# Designing a minibinder against nematode profilin

The target is a nematode profilin, a small actin-binding protein.

Target sequence: MSWNDIISNNLVGSGNVSKAAILGFDGSVWAKSDNFNVSVEEAVAAGKCFTQLDALLGTGLRLEGQKYLVLNADEDRIIGKQGASGFFIYKTSKAVIISIYEQGLQPEMCSKTTGALADYFKSIGY

Starting binder, 66 residues: PPIDDFQPKFLRAMRKALRNGRGISNIEAVLIAELLKSGDVSEEDRKTLEKLLRQYEKEQAARRAQ

This is the structural model for those sequences.
């Protein structure tokens, strides 16, 4: 089993998520979907985003060269939006799980799918 | 951490689920199917995972019939 398989089958393969990644807190990419063109700098910022919650609401977050406005941020989850697209970032015990939805997908389902995986990771020590 | 640390923790959770008679979630069923495909498990763990997956698939088929 690989981190790539987990992303492909549990996130993108759900039909609720367009793109996804799992990052360590230092921004190291454990895996990402092939279509998710996150840069090294963006991965570092995303991996560390839970240590910068107040700043995120003002600065937003860049993913794939696009600036997303942060709509909500708490200890467990960060929500961003850019046009018809948006992101969810869920924190686990060891990682962050990023999901992107695009036009045609439901933000609520993207959030539930990502959050369920994050909760499962936490339940087994991840 | 690498995936090789995740797999032992997942297998422990699956052995506990079978022992306690707990049903598995869709997330767990997908992870089981991935792990069975890889073939990198002990014979004992393979039997555990196959039993849990069979129970899950039977339950899902029954729910779809309702």
């Amino acid at each position: 089993m690989s981190w790539n398989d987990i992303i492909s089958n549990n996130l993108v393969g759900s039909g609720n998520v367009s793109k996804a990644a799992i990052l360590g807190f230092d921004g190291s990419v454990w895996a990402k979907s092939d279509n998710f063109n996150v840069s090294v700098e963006e991965a570092v910022a995303a991996g560390k985003c839970f240590t910068q919650l107040d700043a995120l609401l003002g600065t937003g977050l860049r993913l794939e060269g696009q600036k997303y406005l942060v709509l909500n941020a708490d200890e467990d989850r960060i929500i961003g939006k850019q046009g018809a697209s948006g992101f969810f970032i869920y924190k686990t015990s060891k990682a962050v799980i990023i999901s992107i939805y695009e036009q045609g997908l439901q933000p609520e389902m993207c959030s539930k799918t990502t959050g369920a995986l994050a909760d499962y990771f936490k339940s087994i020590g991840y | 951490p690498p995936i090789d640390d995740f797999q032992p923790k997942f297998l422990r959770a699956m052995r506990k689920a079978l022992r306690n008679g707990r049903g598995i979630s869709n997330i767990e069923a997908v992870l089981i199917a991935e792990l069975l495909k890889s073939g990198d498990v002990s014979e004992e763990d393979r039997k555990t995972l196959e039993k849990l997956l069979r129970q899950y698939e039977k339950e899902q088929a029954a729910r779809r019939a309702q």

The binder lies against the target's two chain ends and the helices beside them. On its helix 1, F6 nestles among target M1, W3, I6, F121, I124 and Y126, while D5 and K9 also meet target Y126. On helix 2, binder I27, E28 and L31 gather around target Y120, and binder V30 and E34 reach target N9.

No experiment stands behind what follows: every structure and outcome is a prediction. Each variant mutates the running best, initially the starting design, and is compared with it.

## 1. E28I

By the model's reckoning, E28I binds far more weakly than the running best. Binder E28, on helix 2, packs against target Y120 and hydrogen bonds to it. Isoleucine keeps the packing but cannot hydrogen bond, and binder I27 also loses touch with that ring. The glutamate may help seat this helix against the tyrosine.

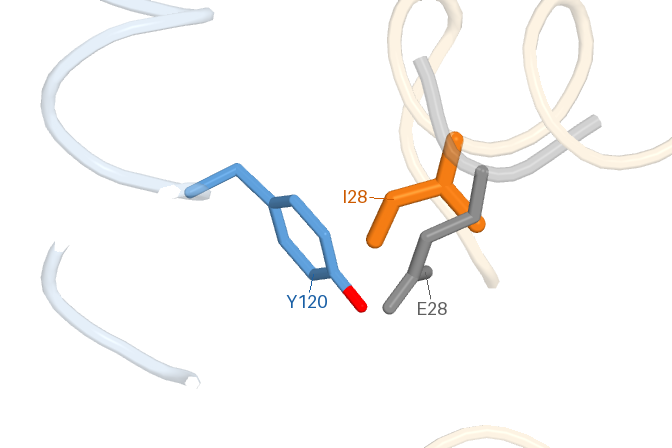
E28I beside target Y120, with the old side chain gray, the new one orange and target residues blue. The close-ups each come from a single predicted structure, whose polar contacts are dashed; the text follows the consensus of the predictions, so the two can differ.

## 2. E34R

Under E34R, predicted binding is essentially unaffected, and the running best stays. This helix 2 position trades a hydrogen bond to target N9 for a salt bridge with target D5. Complementary charges look attractive, but one polar contact may simply be replacing another.

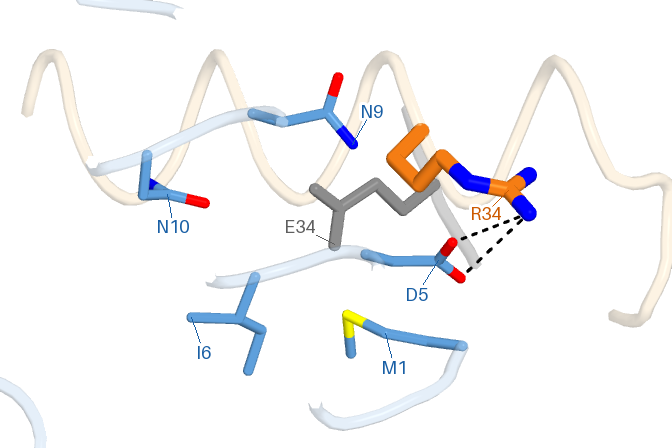
E34R with target M1, D5, I6, N9 and N10.

## 3. I3A/F6V

With I3A/F6V, the binder is expected to bind less readily. Both helix 1 side chains shrink: position 3 leaves target S2 and W3, position 6 leaves its hydrophobic pocket, and the binder adopts a different pose. Lost nonpolar bulk is a plausible cause, though the two mutations cannot be separated.

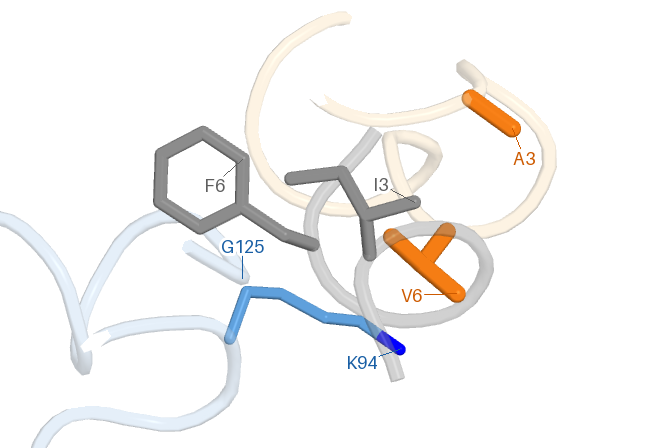
I3A/F6V near target K94 and G125, with the old binder laid onto the new pose.

## 4. K58A

The bottom line on K58A is little change in predicted binding. Neither lysine nor alanine at this helix 3 position makes a lasting contact with the target, so there is probably little to gain or lose. It is not kept.

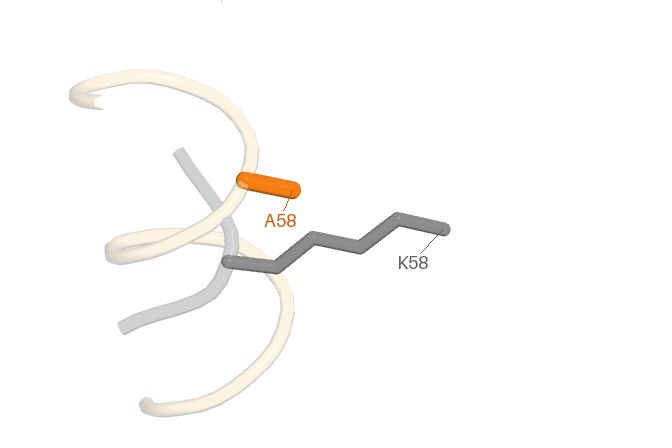
K58A, with no target residue close enough to be drawn.

## 5. P1E

P1E has no appreciable effect on modelled binding and is set aside. Like proline, glutamate at the binder's tip rests on target W30 and hydrogen bonds through the backbone to target W3. Such a bond needs no particular side chain, which may explain the tolerance.

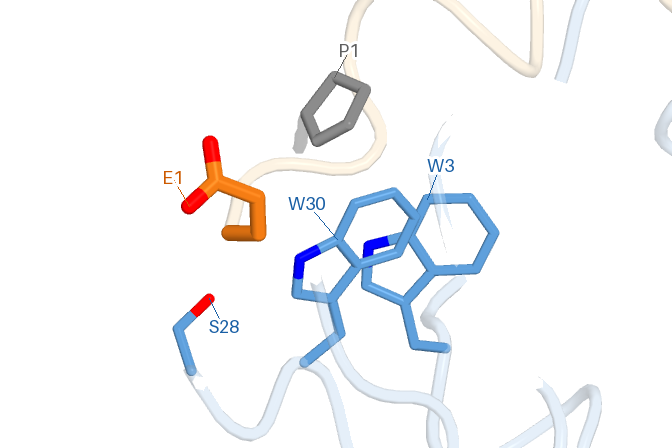
P1E with target W3, S28 and W30, the old binder laid onto the new pose.

## 6. Q7I

Next is Q7I, predicted to bind more tightly than the running best. Glutamine on helix 1 only grazes target M1, whereas isoleucine packs against it, probably a better match for methionine's nonpolar side chain. Binder E34 also gains contact with that methionine as binder L31 loses it. Q7I is carried forward.

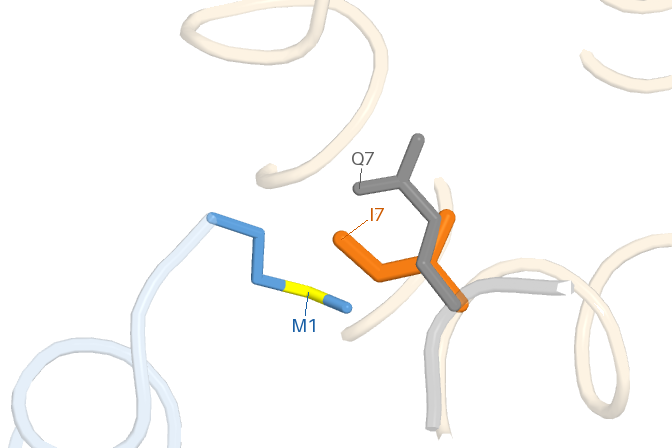
Q7I beside target M1.

## 7. K9R/E34D

By the model's reckoning, K9R/E34D binds about as well as the running best, which stays. On helix 1, arginine keeps lysine's contact with target Y126 and adds packing and a backbone hydrogen bond at target I124. On helix 2, aspartate preserves glutamate's contacts. Like charges remain close at both positions: binder R9 with target K94, and binder D34 with target D5.

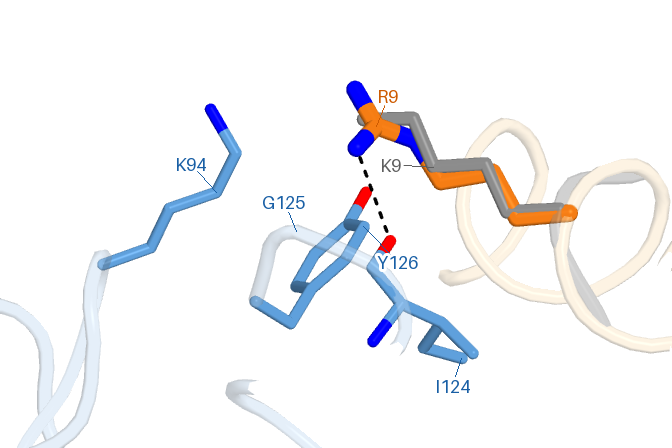
K9R, from K9R/E34D, with target K94, I124, G125 and Y126.

## 8. K9R

Under K9R alone, the computed interaction is again about the same, and the mutation is not kept. Arginine makes the same new contacts with target I124, still near the positive target K94. Extra contacts do not guarantee a better design.

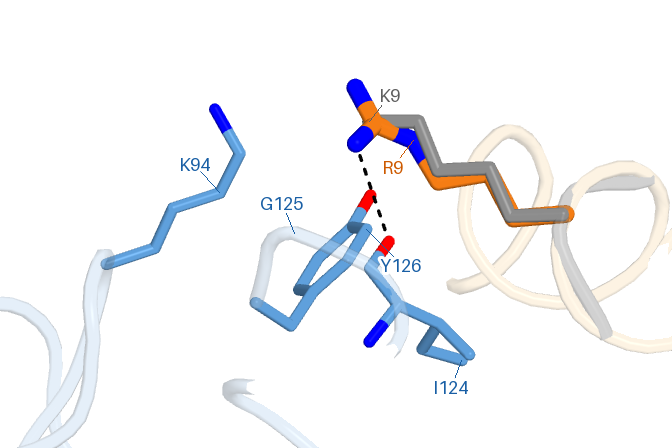
K9R with target K94, I124, G125 and Y126.

## 9. P2G/K9R

With P2G/K9R, the binder is expected to bind more readily. Binder P2, in the opening loop, only brushes target W3. Glycine forms a backbone hydrogen bond to target Y126, while binder P1 loses its bond to target W3 and arginine behaves as before. Since K9R alone changes little, glycine's freer backbone probably contributes, perhaps in concert with the arginine. Both mutations are carried forward.

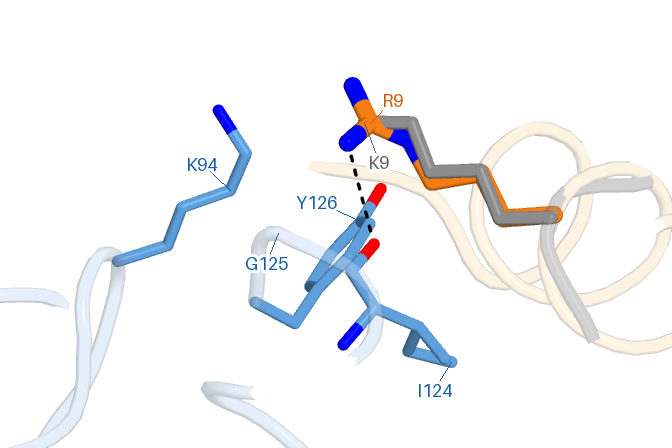
K9R, from P2G/K9R, with target K94, I124, G125 and Y126.

## 10. I3G/F10Y

The bottom line on I3G/F10Y is much poorer predicted binding. On helix 1, tyrosine still packs on target Y120, but glycine gives up isoleucine's packing on target S2 and W3, and nearby backbone hydrogen bonds rearrange. Consecutive glycines may loosen the start of the helix, though the tyrosine's added hydroxyl could also be responsible.

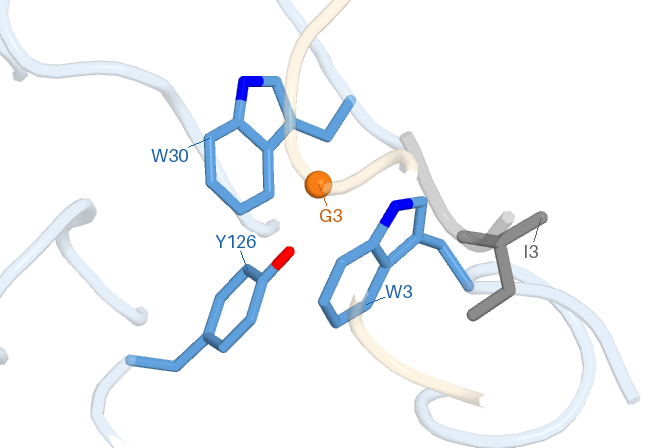
I3G, from I3G/F10Y, with target W3, W30 and Y126, the old binder laid onto the new pose.

## 11. F10I

F10I leaves modelled binding about the same and is not kept. Phenylalanine packs on target Y120, whereas isoleucine only skims target M1, Y120 and I124, so an aromatic ring seems optional here. Binder E28 also loses its hydrogen bond to target Y120. Perhaps new contacts from binder I3 and D40 to target M1 compensate.

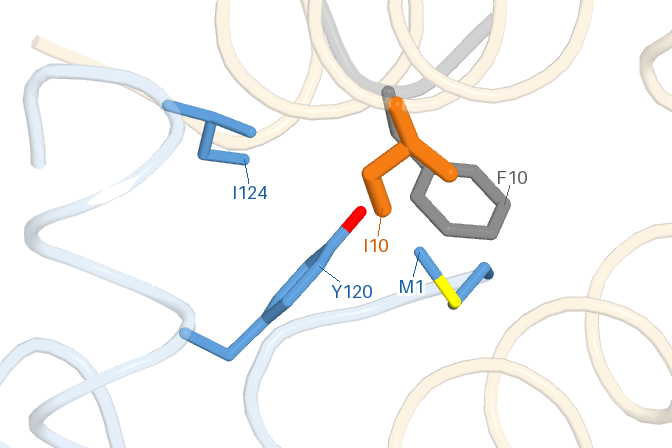
F10I with target M1, Y120 and I124.

## 12. E28L

Next is E28L, predicted to bind far more loosely than the running best. Like isoleucine, leucine packs on target Y120 without a hydrogen bond, and binder I27 loses contact with target L117 and Y120. Because F10I loses the same bond harmlessly, the cost may lie in the disturbed packing as well as the missing polar group.

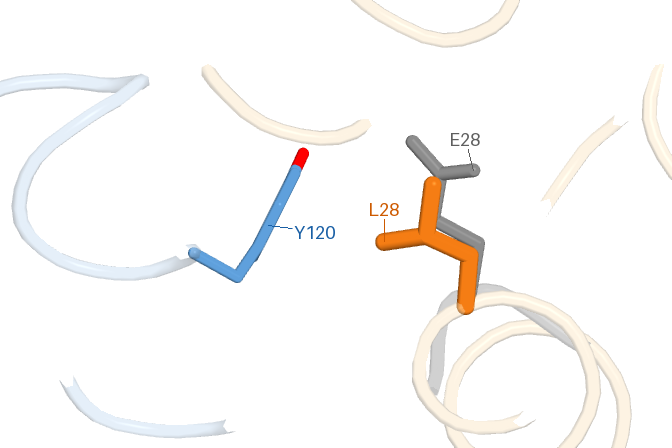
E28L beside target Y120.

## 13. L35I

By the model's reckoning, L35I is about as good as the running best, which stays. Both side chains pack on target M1 from helix 2, suggesting that this contact is indifferent to where the side chain branches.

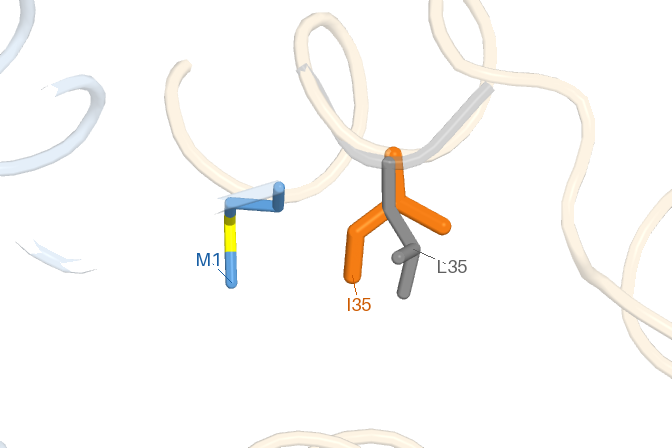
L35I beside target M1.

## 14. D5W

Under D5W, the predicted interaction is disfavoured. Binder D5, on helix 1, packs against and hydrogen bonds to target Y126. Tryptophan hardly reaches that residue, and binder R9 stops packing on target I124. A small polar group seems to suit this spot better than a bulky ring.

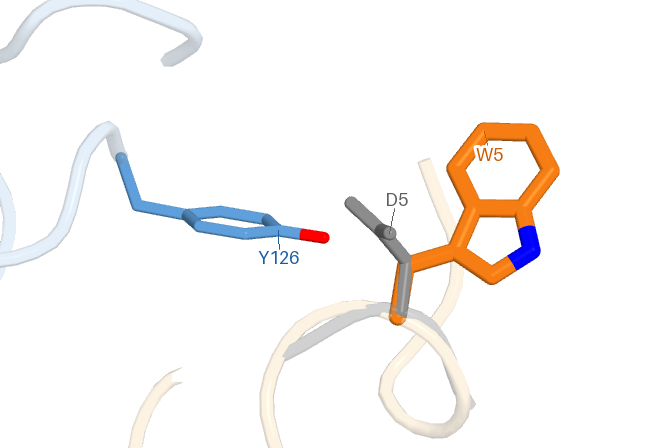
D5W beside target Y126.

## 15. V30S/T48I

With V30S/T48I, the binder is expected to bind much as before, and neither mutation is kept. On helix 2, serine exchanges valine's packing on target N9 and N10 for a hydrogen bond to target N10, perhaps an even trade. Binder position 48, on helix 3, makes no lasting contact either way.

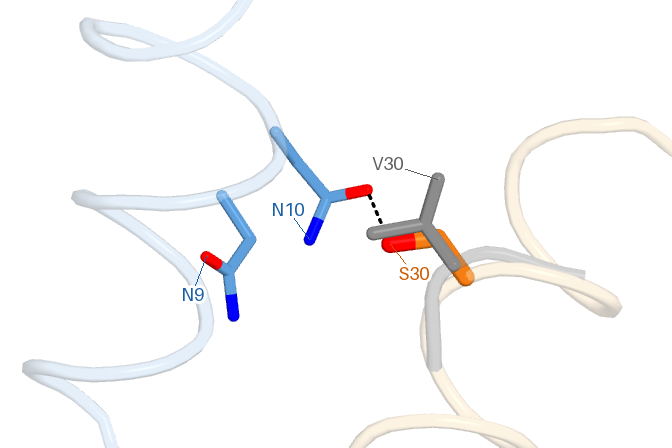
V30S, from V30S/T48I, with target N9 and N10.

## 16. P1S/I27V

The bottom line on P1S/I27V is improved predicted binding, and both are carried forward. Serine at the tip keeps only a faint touch on target W3 and W30, where proline packed on the latter. Valine retains isoleucine's packing on target A116, L117 and Y120 and adds a backbone hydrogen bond to target N10. The smaller side chain may let helix 2 settle closer, but neither mutation is tested alone.

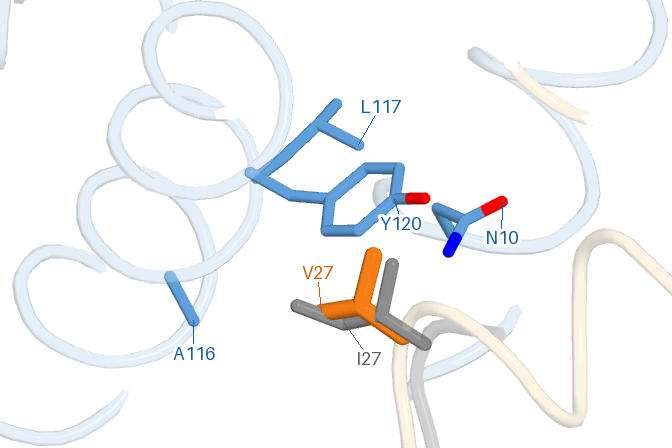
I27V, from P1S/I27V, with target N10, A116, L117 and Y120.

## 17. E34A

E34A makes little difference to modelled binding and is set aside. Alanine still touches target M1 but loses both the hydrogen bond to target N9 and the contact with like-charged target D5. These effects may cancel, or both may be small, since arginine and aspartate are also tolerated here.

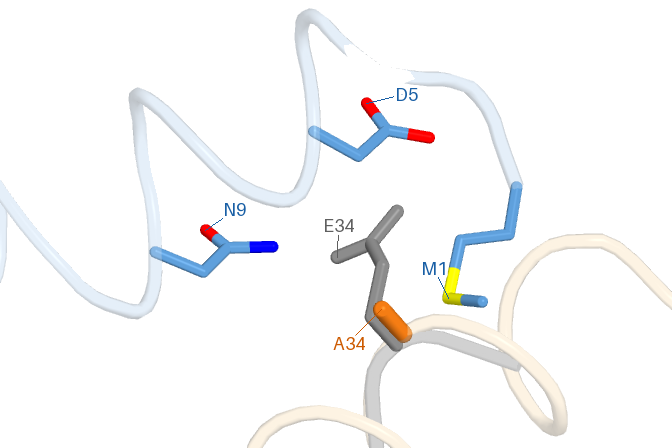
E34A with target M1, D5 and N9.

## 18. S1Y/F6E

Next is S1Y/F6E, predicted to bind far more loosely than the running best. No reliable pose emerges, so there are no new contacts to read. Replacing binder F6 with a charge in a hydrophobic pocket is the likelier cause, although tyrosine at the tip is never tested separately.

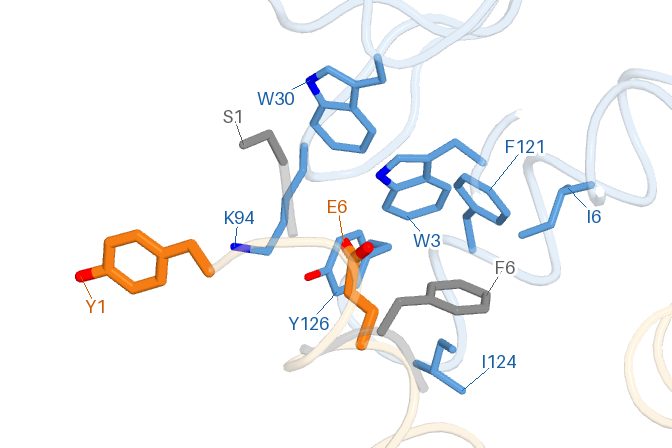
S1Y/F6E with target W3, I6, W30, K94, F121, I124 and Y126, the variant laid onto the earlier design's pose.

## 19. F6Y/E28K

By the model's reckoning, F6Y/E28K binds far more weakly than the running best, and its placement is again uncertain. Tyrosine would bring a hydroxyl into the nonpolar pocket, while lysine would remove the hydrogen bond acceptor beside target Y120. Either change, or both, could explain the loss.

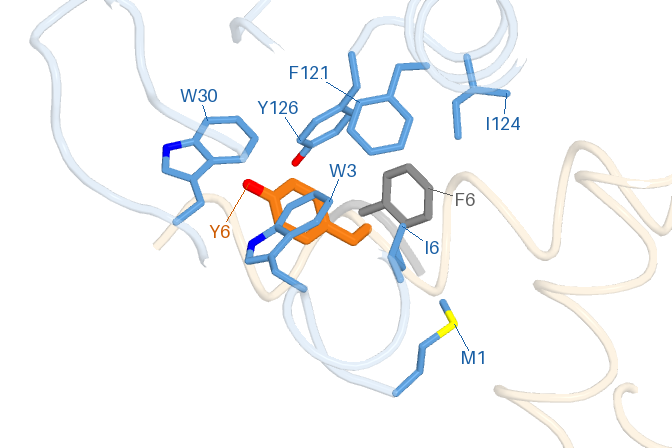
F6Y, from F6Y/E28K, with target M1, W3, I6, W30, F121, I124 and Y126, the variant laid onto the earlier design's pose.

## What this target wants

The best design is variant 16, carrying P1S/P2G/Q7I/K9R/I27V. It is predicted to bind far better than the start, with a confidently modelled interface.

Final sequence: SGIDDFIPRFLRAMRKALRNGRGISNVEAVLIAELLKSGDVSEEDRKTLEKLLRQYEKEQAARRAQ

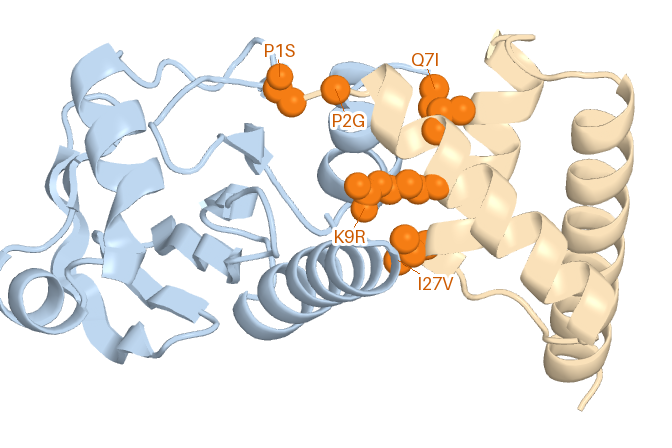
The whole final complex, target pale blue and binder pale orange, with side chains that differ from the start as orange spheres.

The predictions favour a hydrophobic core with a few well-placed polar contacts. On helix 1, they favour F6 in the pocket lined by target W3, I6, F121, I124 and Y126, I3 against target S2 and W3, and I7 against target M1. The evidence for positions 3 and 6 comes only from paired mutations. Binder D5 supplies a small polar partner for target Y126.

On helix 2, they favour E28 beside target Y120, with nonpolar V27 and L31 packing around it. Binder G2 with R9, and S1 with V27, help as pairs. Positions 1, 10, 30, 34 and 35 allow some variation, as do the two tested on helix 3.

The changes to avoid, according to these predictions, are aliphatic replacements for binder E28, a bulky ring at position 5, and probably any shrinking of I3 or F6 or added polarity at position 6.